# Substitutions in a nanobody against homoserine dehydrogenase

The surface covered by this nanobody is largely helical, mixing hydrophobic and charged side chains with a few neighboring loop residues. It belongs to a homoserine dehydrogenase from Pseudomonadota, possibly just one domain of the enzyme.

Target: MEQQNIAIIGLGRVGAVFLERLLQLDKHGINIVCVAELKETSGRLLAQDNEVKIVDLAEMITISNEIEIIFDFTGDDKTRKTLRDKLALVNNHYTIVAPENIAKIIWAVMGNQIPFPDFHNEKGY

Starting nanobody: QVQLVESGGGLVQAGGSLRLSCAASGFTFSTYLMAWYRQAPGKEREWVAAIASKTGTTKYADSVKGRFTISRDNAKNTVYLQMNSLKPEDTAVYYCYVLSALEYWGQGTQVTVSA

Predicted structure:
Amino acid sequence: MEQQNIAIIGLGRVGAVFLERLLQLDKHGINIVCVAELKETSGRLLAQDNEVKIVDLAEMITISNEIEIIFDFTGDDKTRKTLRDKLALVNNHYTIVAPENIAKIIWAVMGNQIPFPDFHNEKGY
Amino acid sequence: QVQLVESGGGLVQAGGSLRLSCAASGFTFSTYLMAWYRQAPGKEREWVAAIASKTGTTKYADSVKGRFTISRDNAKNTVYLQMNSLKPEDTAVYYCYVLSALEYWGQGTQVTVSA
């Protein structure tokens, strides 16, 4: 049985809601390998409360061979570029860095009537 | 139908205290992380504090750490924010928030701290 191994970067309001939805899903088919959040946020607390592994970006890159998709909710073009550059440095060309607009599409496809949170601290995708 | 109703706001002098309450209904309160946010005029809404459902662990924004205490009473479906040593900078509308797939906000309660 194949699972989709994912990671999440940025657990502000947007990333936290995404994480919470994933934690409510049947675990069949999705595995959250790790999350990264530098600041004390509700999302970081949610991850701790559910024993989800919290790492920094360097550790995420070192284990990226186990991760198929990294969802980037930082809203920061510089973070996304850094992720892509660091993945390339370790010869990882298969891990997908999914920007926030991919998550918006996933949200819409999930058929929920709840609007996707759309506010960030910075310009992004 | 989910409802979050904040109360306890008002006008207070700097150095004073207020206790905010948020009565929740329409969902299984005890299983969700609850948080408080605030929004000052002309500013973005900012996170203030959160309390986890499983462990009861609390976290606070640096600006309020040591002055504010979040707590919950699962028997009453209520989350509280005890605000001590209030400063004019704490003046804002305070919002109760449930972190869930259904994401809900209260209407907000005004806190005004005069110098």
């Amino acid at each position: 049985m194949e699972q989709q191994n994912i990671a999440i970067i940025g657990l502000g309001r947007v990333g936290a809601v995404f994480l919470e939805r994933l934690l409510q899903l049947d675990k069949h088919g999705i595995n959250i390998v790790c999350v990264a959040e530098l600041k004390e946020t509700s999302g970081r607390l949610l991850a701790q409360d559910n024993e989800v592994k919290i790492v920094d970006l360097a550790e995420m890159i070192t284990i990226s061979n186990e991760i198929e998709i990294i969802f980037d909710f930082t809203g920061d073009d510089k973070t996304r570029k850094t992720l892509r550059d660091k993945l390339a440095l370790v010869n990882n060309h298969y891990t997908i860095v999914a920007p926030e607009n991919i998550a918006k599409i996933i949200w819409a496809v999930m058929g929920n009537q709840i609007p996707f949170p759309d506010f960030h601290n910075e310009k992004g995708y | 139908q989910v409802q979050l109703v904040e109360s306890g706001g008002g006008l207070v002098q700097a150095g004073g205290s207020l206790r905010l309450s948020c009565a929740a209904s329409g969902f299984t309160f005890s299983t969700y992380l609850m948080a408080w946010y605030r929004q000052a005029p002309g500013k973005e809404r900012e996170w203030v504090a959160a309390i986890a459902s499983k462990t009861g662990t609390t976290k606070y924004a640096d600006s309020v750490k040591g002055r504010f205490t979040i707590s919950r009473d699962n028997a009453k479906n209520t989350v509280y924010l005890q605000m001590n040593s209030l400063k004019p900078e704490d003046t804002a509308v305070y919002y109760c928030y449930v972190l869930s797939a259904l994401e809900y906000w209260g209407q907000g309660t005004q806190v005004t701290v005069s110098a």

All structures and binding outcomes here come from computational prediction, not experiment. Residues are numbered sequentially along each chain, without an antibody numbering scheme. Every substitution is made in the binder, on the best design so far, called the parent sequence.

## S100A/A101G/L102G

Q: In CDR3, Ser100 grazes the target's Val17 and Glu20, Ala101 hydrogen-bonds to Glu20 through its backbone and packs on Arg21, and Leu102 rests on Ile114. What happens when all three shrink?

A: The calculation favors this design, which becomes the parent sequence. Gly101 keeps the backbone bond, Ala100 and Gly102 touch only lightly, and the binder's Glu103 gains packing on the target's Arg13, while Leu99 loses Ser42 and Leu46. A trimmer loop may settle more easily, though no single substitution can be credited.

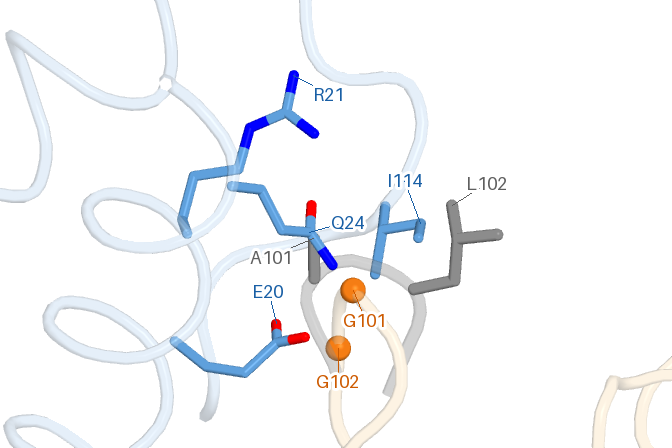
A101G/L102G near the target's Glu20, Arg21, Gln24 and Ile114, with old side chains gray, new ones orange and target residues blue. Dashes in these pictures mark polar contacts in a single prediction; a bond that most other predictions lack is treated as absent in the text.

## A52G/K54L/K59M

Q: In CDR2, Ala52 packs on the target's Leu45 and Asp49, Lys54 hydrogen-bonds to Asp49 and Asn50, and Lys59 lies against Leu45. Can glycine and two hydrophobic residues stand in?

A: They are predicted to be strongly deleterious, and no reliable binding pose emerges. Lost packing and polar contacts could both contribute.

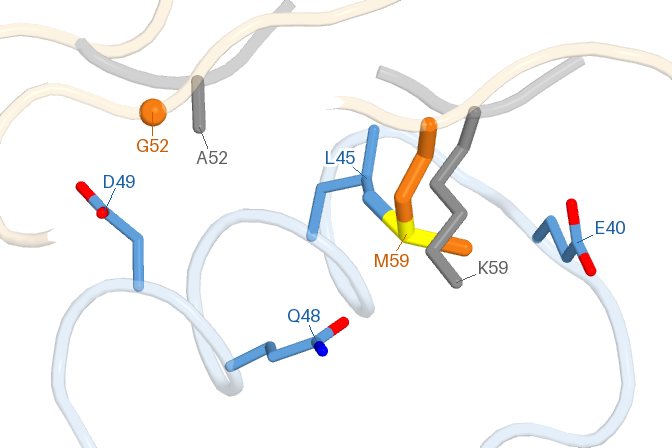
K59M and A52G with the target's Glu40, Leu45, Gln48 and Asp49.

## L33E/T55N

Q: Leu33 in CDR1 sits on the target's Ser42, Leu45 and Leu46, while Thr55 in CDR2 bonds to Asp49 through backbone and side chain. How do glutamate and asparagine compare?

A: The design is far inferior by the score, and its placement is uncertain. Burying a charge against leucines is probably costly, but T55N may share the blame.

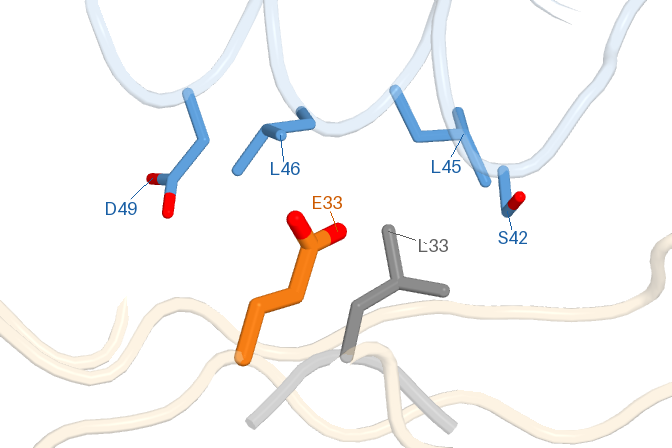
L33E with the target's Ser42, Leu45, Leu46 and Asp49.

## A50K/T57V/G101N

Q: The binder's Ala50 packs on the target's Ser42, Thr57 on Leu45, and Gly101 makes its backbone bond to Glu20. What follows from changing all three?

A: The calculation strongly disfavors the combination and cannot dock it convincingly. Valine resembles threonine in shape, so crowding by lysine or asparagine seems the likelier cause.

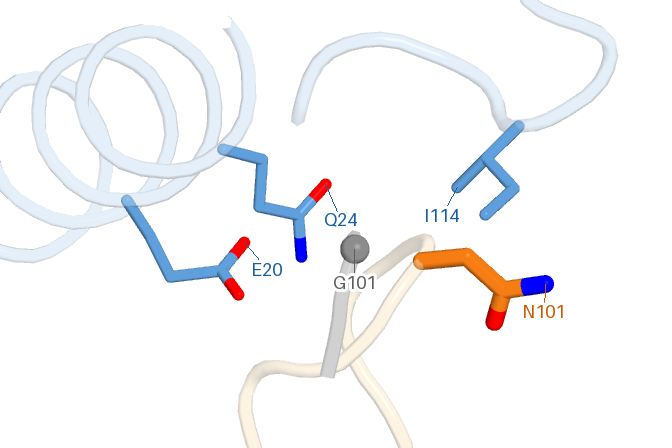
G101N, laid onto the parent's pose, with the target's Glu20, Gln24 and Ile114.

## Y104F

Q: Tyr104 in CDR3 packs on the target's Ile114. Does its hydroxyl matter?

A: Removing it is predicted to be neutral, and the parent sequence stays. Phe104 also packs on Ile114, suggesting that the ring suffices.

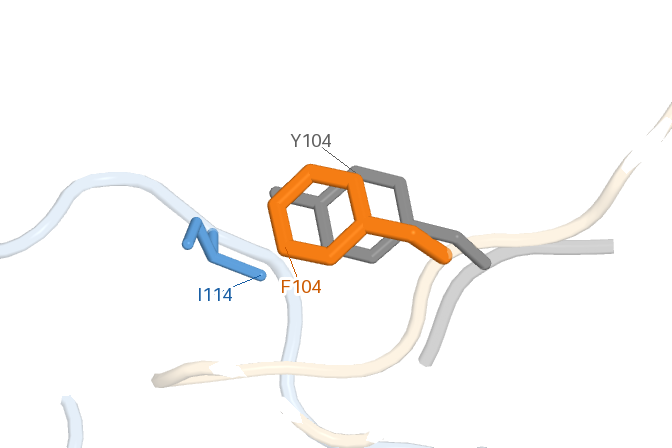
Y104F beside the target's Ile114.

## T55F

Q: Thr55 makes two hydrogen bonds to the target's Asp49. What does an aromatic ring do here?

A: This substitution alone is strongly disfavored by the calculation. Phe55 keeps the backbone bond and packs on Asp49, but the side-chain bonds from both position 55 and the binder's Ser53 disappear. A nonpolar ring apparently cannot replace hydroxyls around a carboxylate.

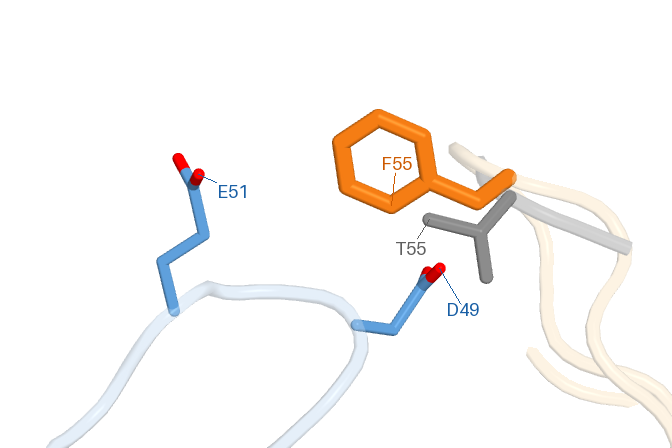
T55F with the target's Asp49 and Glu51.

## I51M/T55Q/Y104R

Q: Ile51 brushes the target's Leu45, Thr55 bonds to Asp49, and Tyr104 lies on Ile114. How do three long, flexible replacements fare?

A: By the score, they are much inferior. Met51 still brushes Leu45, Gln55 keeps only the backbone bond, and Arg104 finds no lasting partner. The binder's Tyr32 gains the target's Gln24, while Leu33 loses Ser42. Glutamine may be too long to take over threonine's bond, though its effect is not isolated.

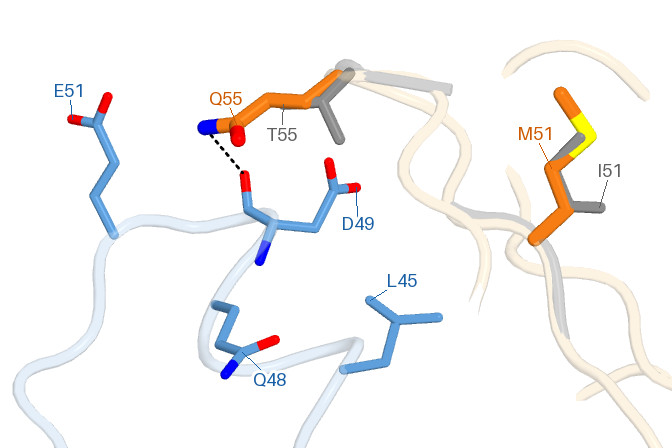
T55Q and I51M, with the old binder laid onto the new pose, near the target's Leu45, Gln48, Asp49 and Glu51.

## T57V/L99I

Q: Thr57 packs on the target's Leu45, and Leu99 in CDR3 on Ala16, Val17 and Glu20. What do two similarly sized replacements bring?

A: The pair is predicted to be beneficial and joins the parent sequence. Both residues keep the same partners, so the contacts do not explain the gain. Valine may suit a leucine neighbor better, or isoleucine may fit more snugly.

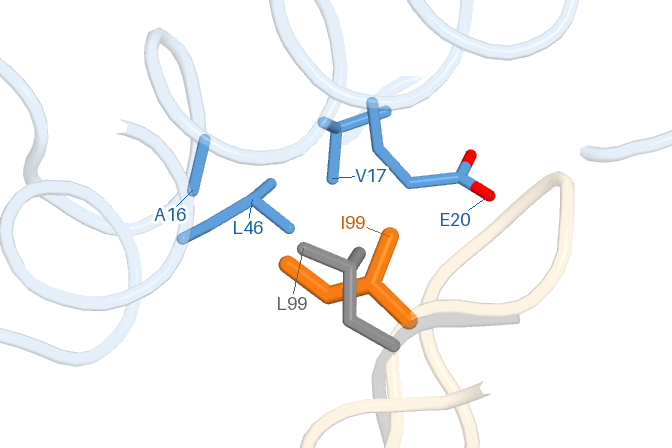
L99I with the target's Ala16, Val17, Glu20 and Leu46.

## K54R/G101S

Q: Lys54 bonds to the target's Asp49 and Asn50, and Gly101 to Glu20. How are these conservative substitutions received?

A: The calculation disfavors them. Arg54 trades the Asn50 bond for one to the backbone of Asp49, while Ser101 retains the Glu20 bond. Losing Asn50 or filling the space at 101 could be responsible.

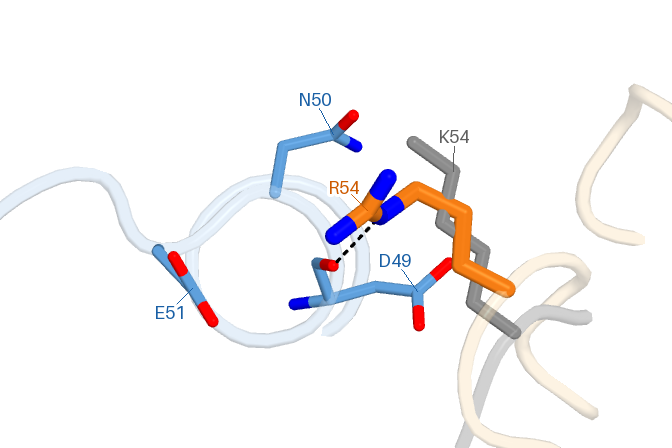
K54R with the target's Asp49, Asn50 and Glu51.

## I51M/S53R/K54T

Q: Ile51 grazes the target's Leu45, Ser53 bonds twice to Asp49, and Lys54 engages Asp49 and Asn50. Can the positive charge move to position 53?

A: The design is predicted to be highly deleterious. Arg53 forms a salt bridge with Asp49 and bonds to Asn50, and Met51 still grazes Leu45. However, Thr54 hardly reaches Asp49, and the binder's Glu103 loses the target's Val17. The new bridge seemingly cannot offset the disrupted arrangement.

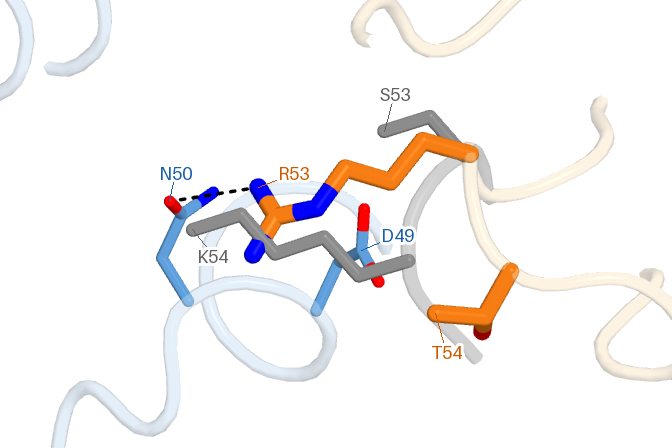
S53R/K54T with the target's Asp49 and Asn50.

## S53H/K59P/I99T

Q: Ser53 bonds to the target's Asp49, Lys59 now forms a salt bridge with Glu40 besides touching Leu45, and Ile99 covers Ala16, Val17 and Glu20. What comes of replacing them?

A: The result is far inferior by the score. His53 keeps only the backbone bond, Pro59 loses Glu40, and Thr99 loses Ala16. New packing by the binder's Tyr32 and Tyr104 apparently does not compensate for losses at three separate sites.

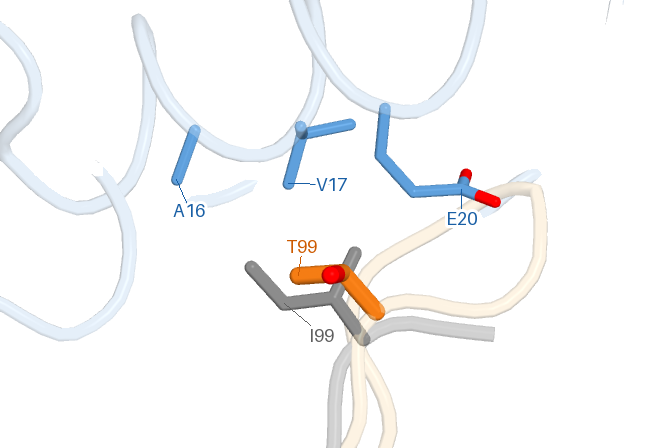
I99T with the target's Ala16, Val17 and Glu20.

## Y97N

Q: Tyr97, at the base of CDR3, only skims the target's Arg13. What does a smaller polar residue do?

A: Y97N is favored by the calculation and enters the parent sequence. Asn97 makes no persistent target contact, and the binder's Glu103 loses its packing on Val17. The contacts leave the gain unexplained; perhaps removing the ring lets CDR3 settle differently.

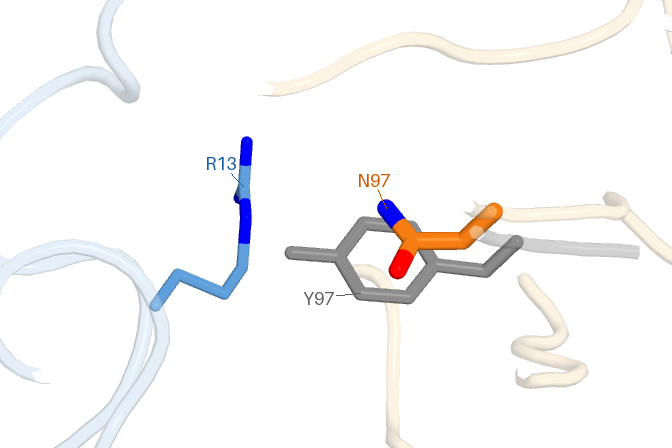
Y97N near the target's Arg13.

## A50Y/I51V/G101F

Q: The binder's Ala50 lightly touches the target's Ser42 and Leu45, Ile51 grazes Leu45, and Gly101 now bonds through its backbone to Glu20 and Arg21. What do two rings and a valine offer?

A: They are heavily disfavored by the calculation, with no trustworthy pose. One or both rings probably lack room.

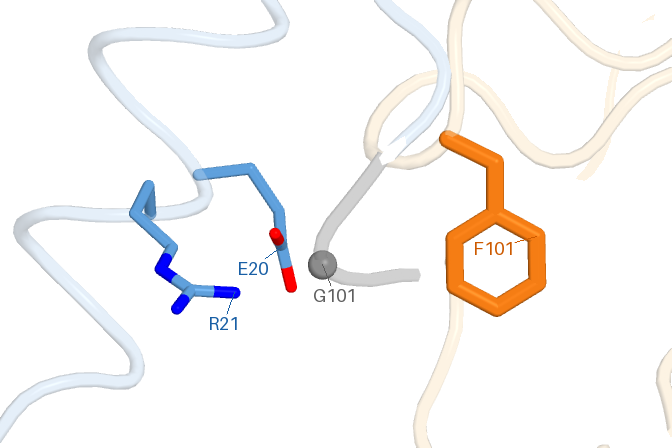
G101F, laid onto the parent's pose, with the target's Glu20 and Arg21.

## A50N/I51L/I99R

Q: Ala50 and Ile51 sit lightly against the target's Leu45, and Ile99 packs on Ala16, Val17 and Glu20. What happens with a positive charge near that glutamate?

A: This combination is much inferior by the score, and the binder adopts a different pose. Arg99 forms a salt bridge with Glu20 and bonds to Ser42 but leaves Val17. The binder's new Asn50 packs on Leu45, while Leu51 loses contact. Accommodating the larger residues may displace the nanobody.

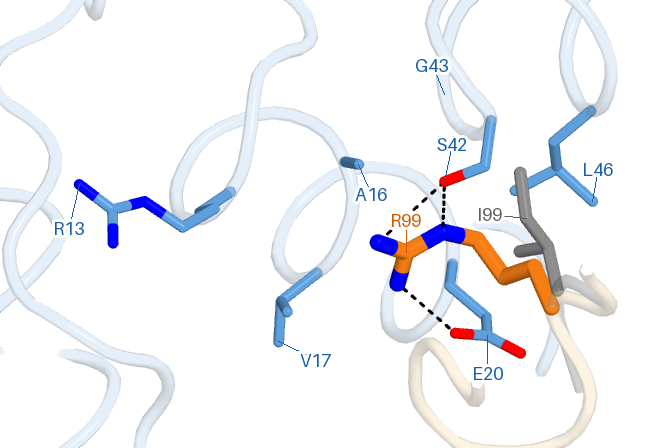
I99R, with the old binder laid onto the new pose, near the target's Arg13, Ala16, Val17, Glu20, Ser42 and Leu46.

## T31K

Q: Thr31 in CDR1 has no stable contact with the target. What does lysine change?

A: The substitution is predicted to be neutral and is not carried forward. Lys31 also finds no partner, consistent with a position outside the interface.

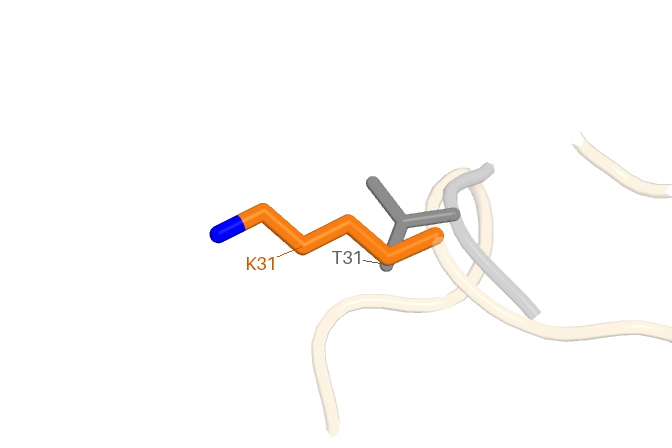
T31K, with no target residue close enough to be drawn.

## Y32F/A50V/S53D

Q: Tyr32 in CDR1 brushes the target's Glu20 and Gln24, Ala50 brushes Ser42 and Leu45, and Ser53 bonds to Asp49. How do two more hydrophobic residues and an acid fare?

A: The predicted effect is severely deleterious. Phe32 and Val50 pack more fully, but Asp53 loses serine's side-chain bond and places a negative charge beside Asp49. The binder's Lys59 also loses its salt bridge with Glu40. Charge repulsion is a plausible main cause.

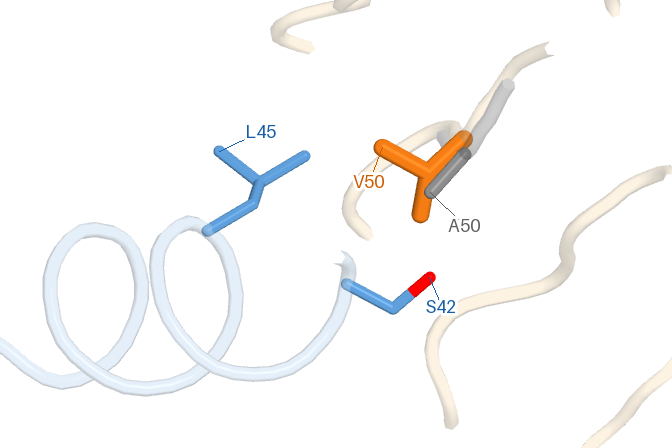
A50V with the target's Ser42 and Leu45.

## The final design

The best design overall combines T57V/Y97N/L99I/S100A/A101G/L102G. It is far superior to the start by the score, and its interface is predicted with confidence.

Final nanobody: QVQLVESGGGLVQAGGSLRLSCAASGFTFSTYLMAWYRQAPGKEREWVAAIASKTGVTKYADSVKGRFTISRDNAKNTVYLQMNSLKPEDTAVYYCNVIAGGEYWGQGTQVTVSA

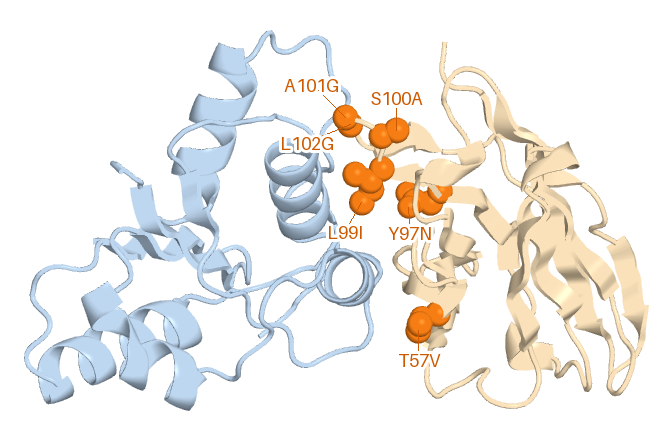
The final complex, with the target pale blue, the binder pale orange and side chains that differ from the start as orange spheres.

## What this target wants

The predictions favor a CDR2 that surrounds the target's Asp49 with hydrogen bonds: small hydroxyl side chains at 53 and 55, and Lys54 reaching on to Asn50. Around the target's Leu45, they favor the compact hydrophobic residues Leu33, Ala52 and Val57. The binder's Lys59 pairs with Glu40, and framework Trp47 packs on Glu40 and Thr41 while bonding to Ser42.

In CDR3, the favored arrangement has Ile99 on the target's Ala16, Val17 and Glu20, small residues at 100 to 102 with a backbone that bonds to Glu20 and Arg21, and asparagine rather than tyrosine at 97. The binder's Glu103 pairs with the target's Arg13, which Tyr37 and Trp105 also pack against. Tyrosine and phenylalanine both serve at 104.

The clearest thing to avoid is a ring at 55. Designs with larger residues at binder positions 50 or 101, an acid at 33 or 53, or a polar residue at 99 are also disfavored, though each carries other substitutions too. A new salt bridge is no guarantee of better predicted binding when existing contacts are lost along the way.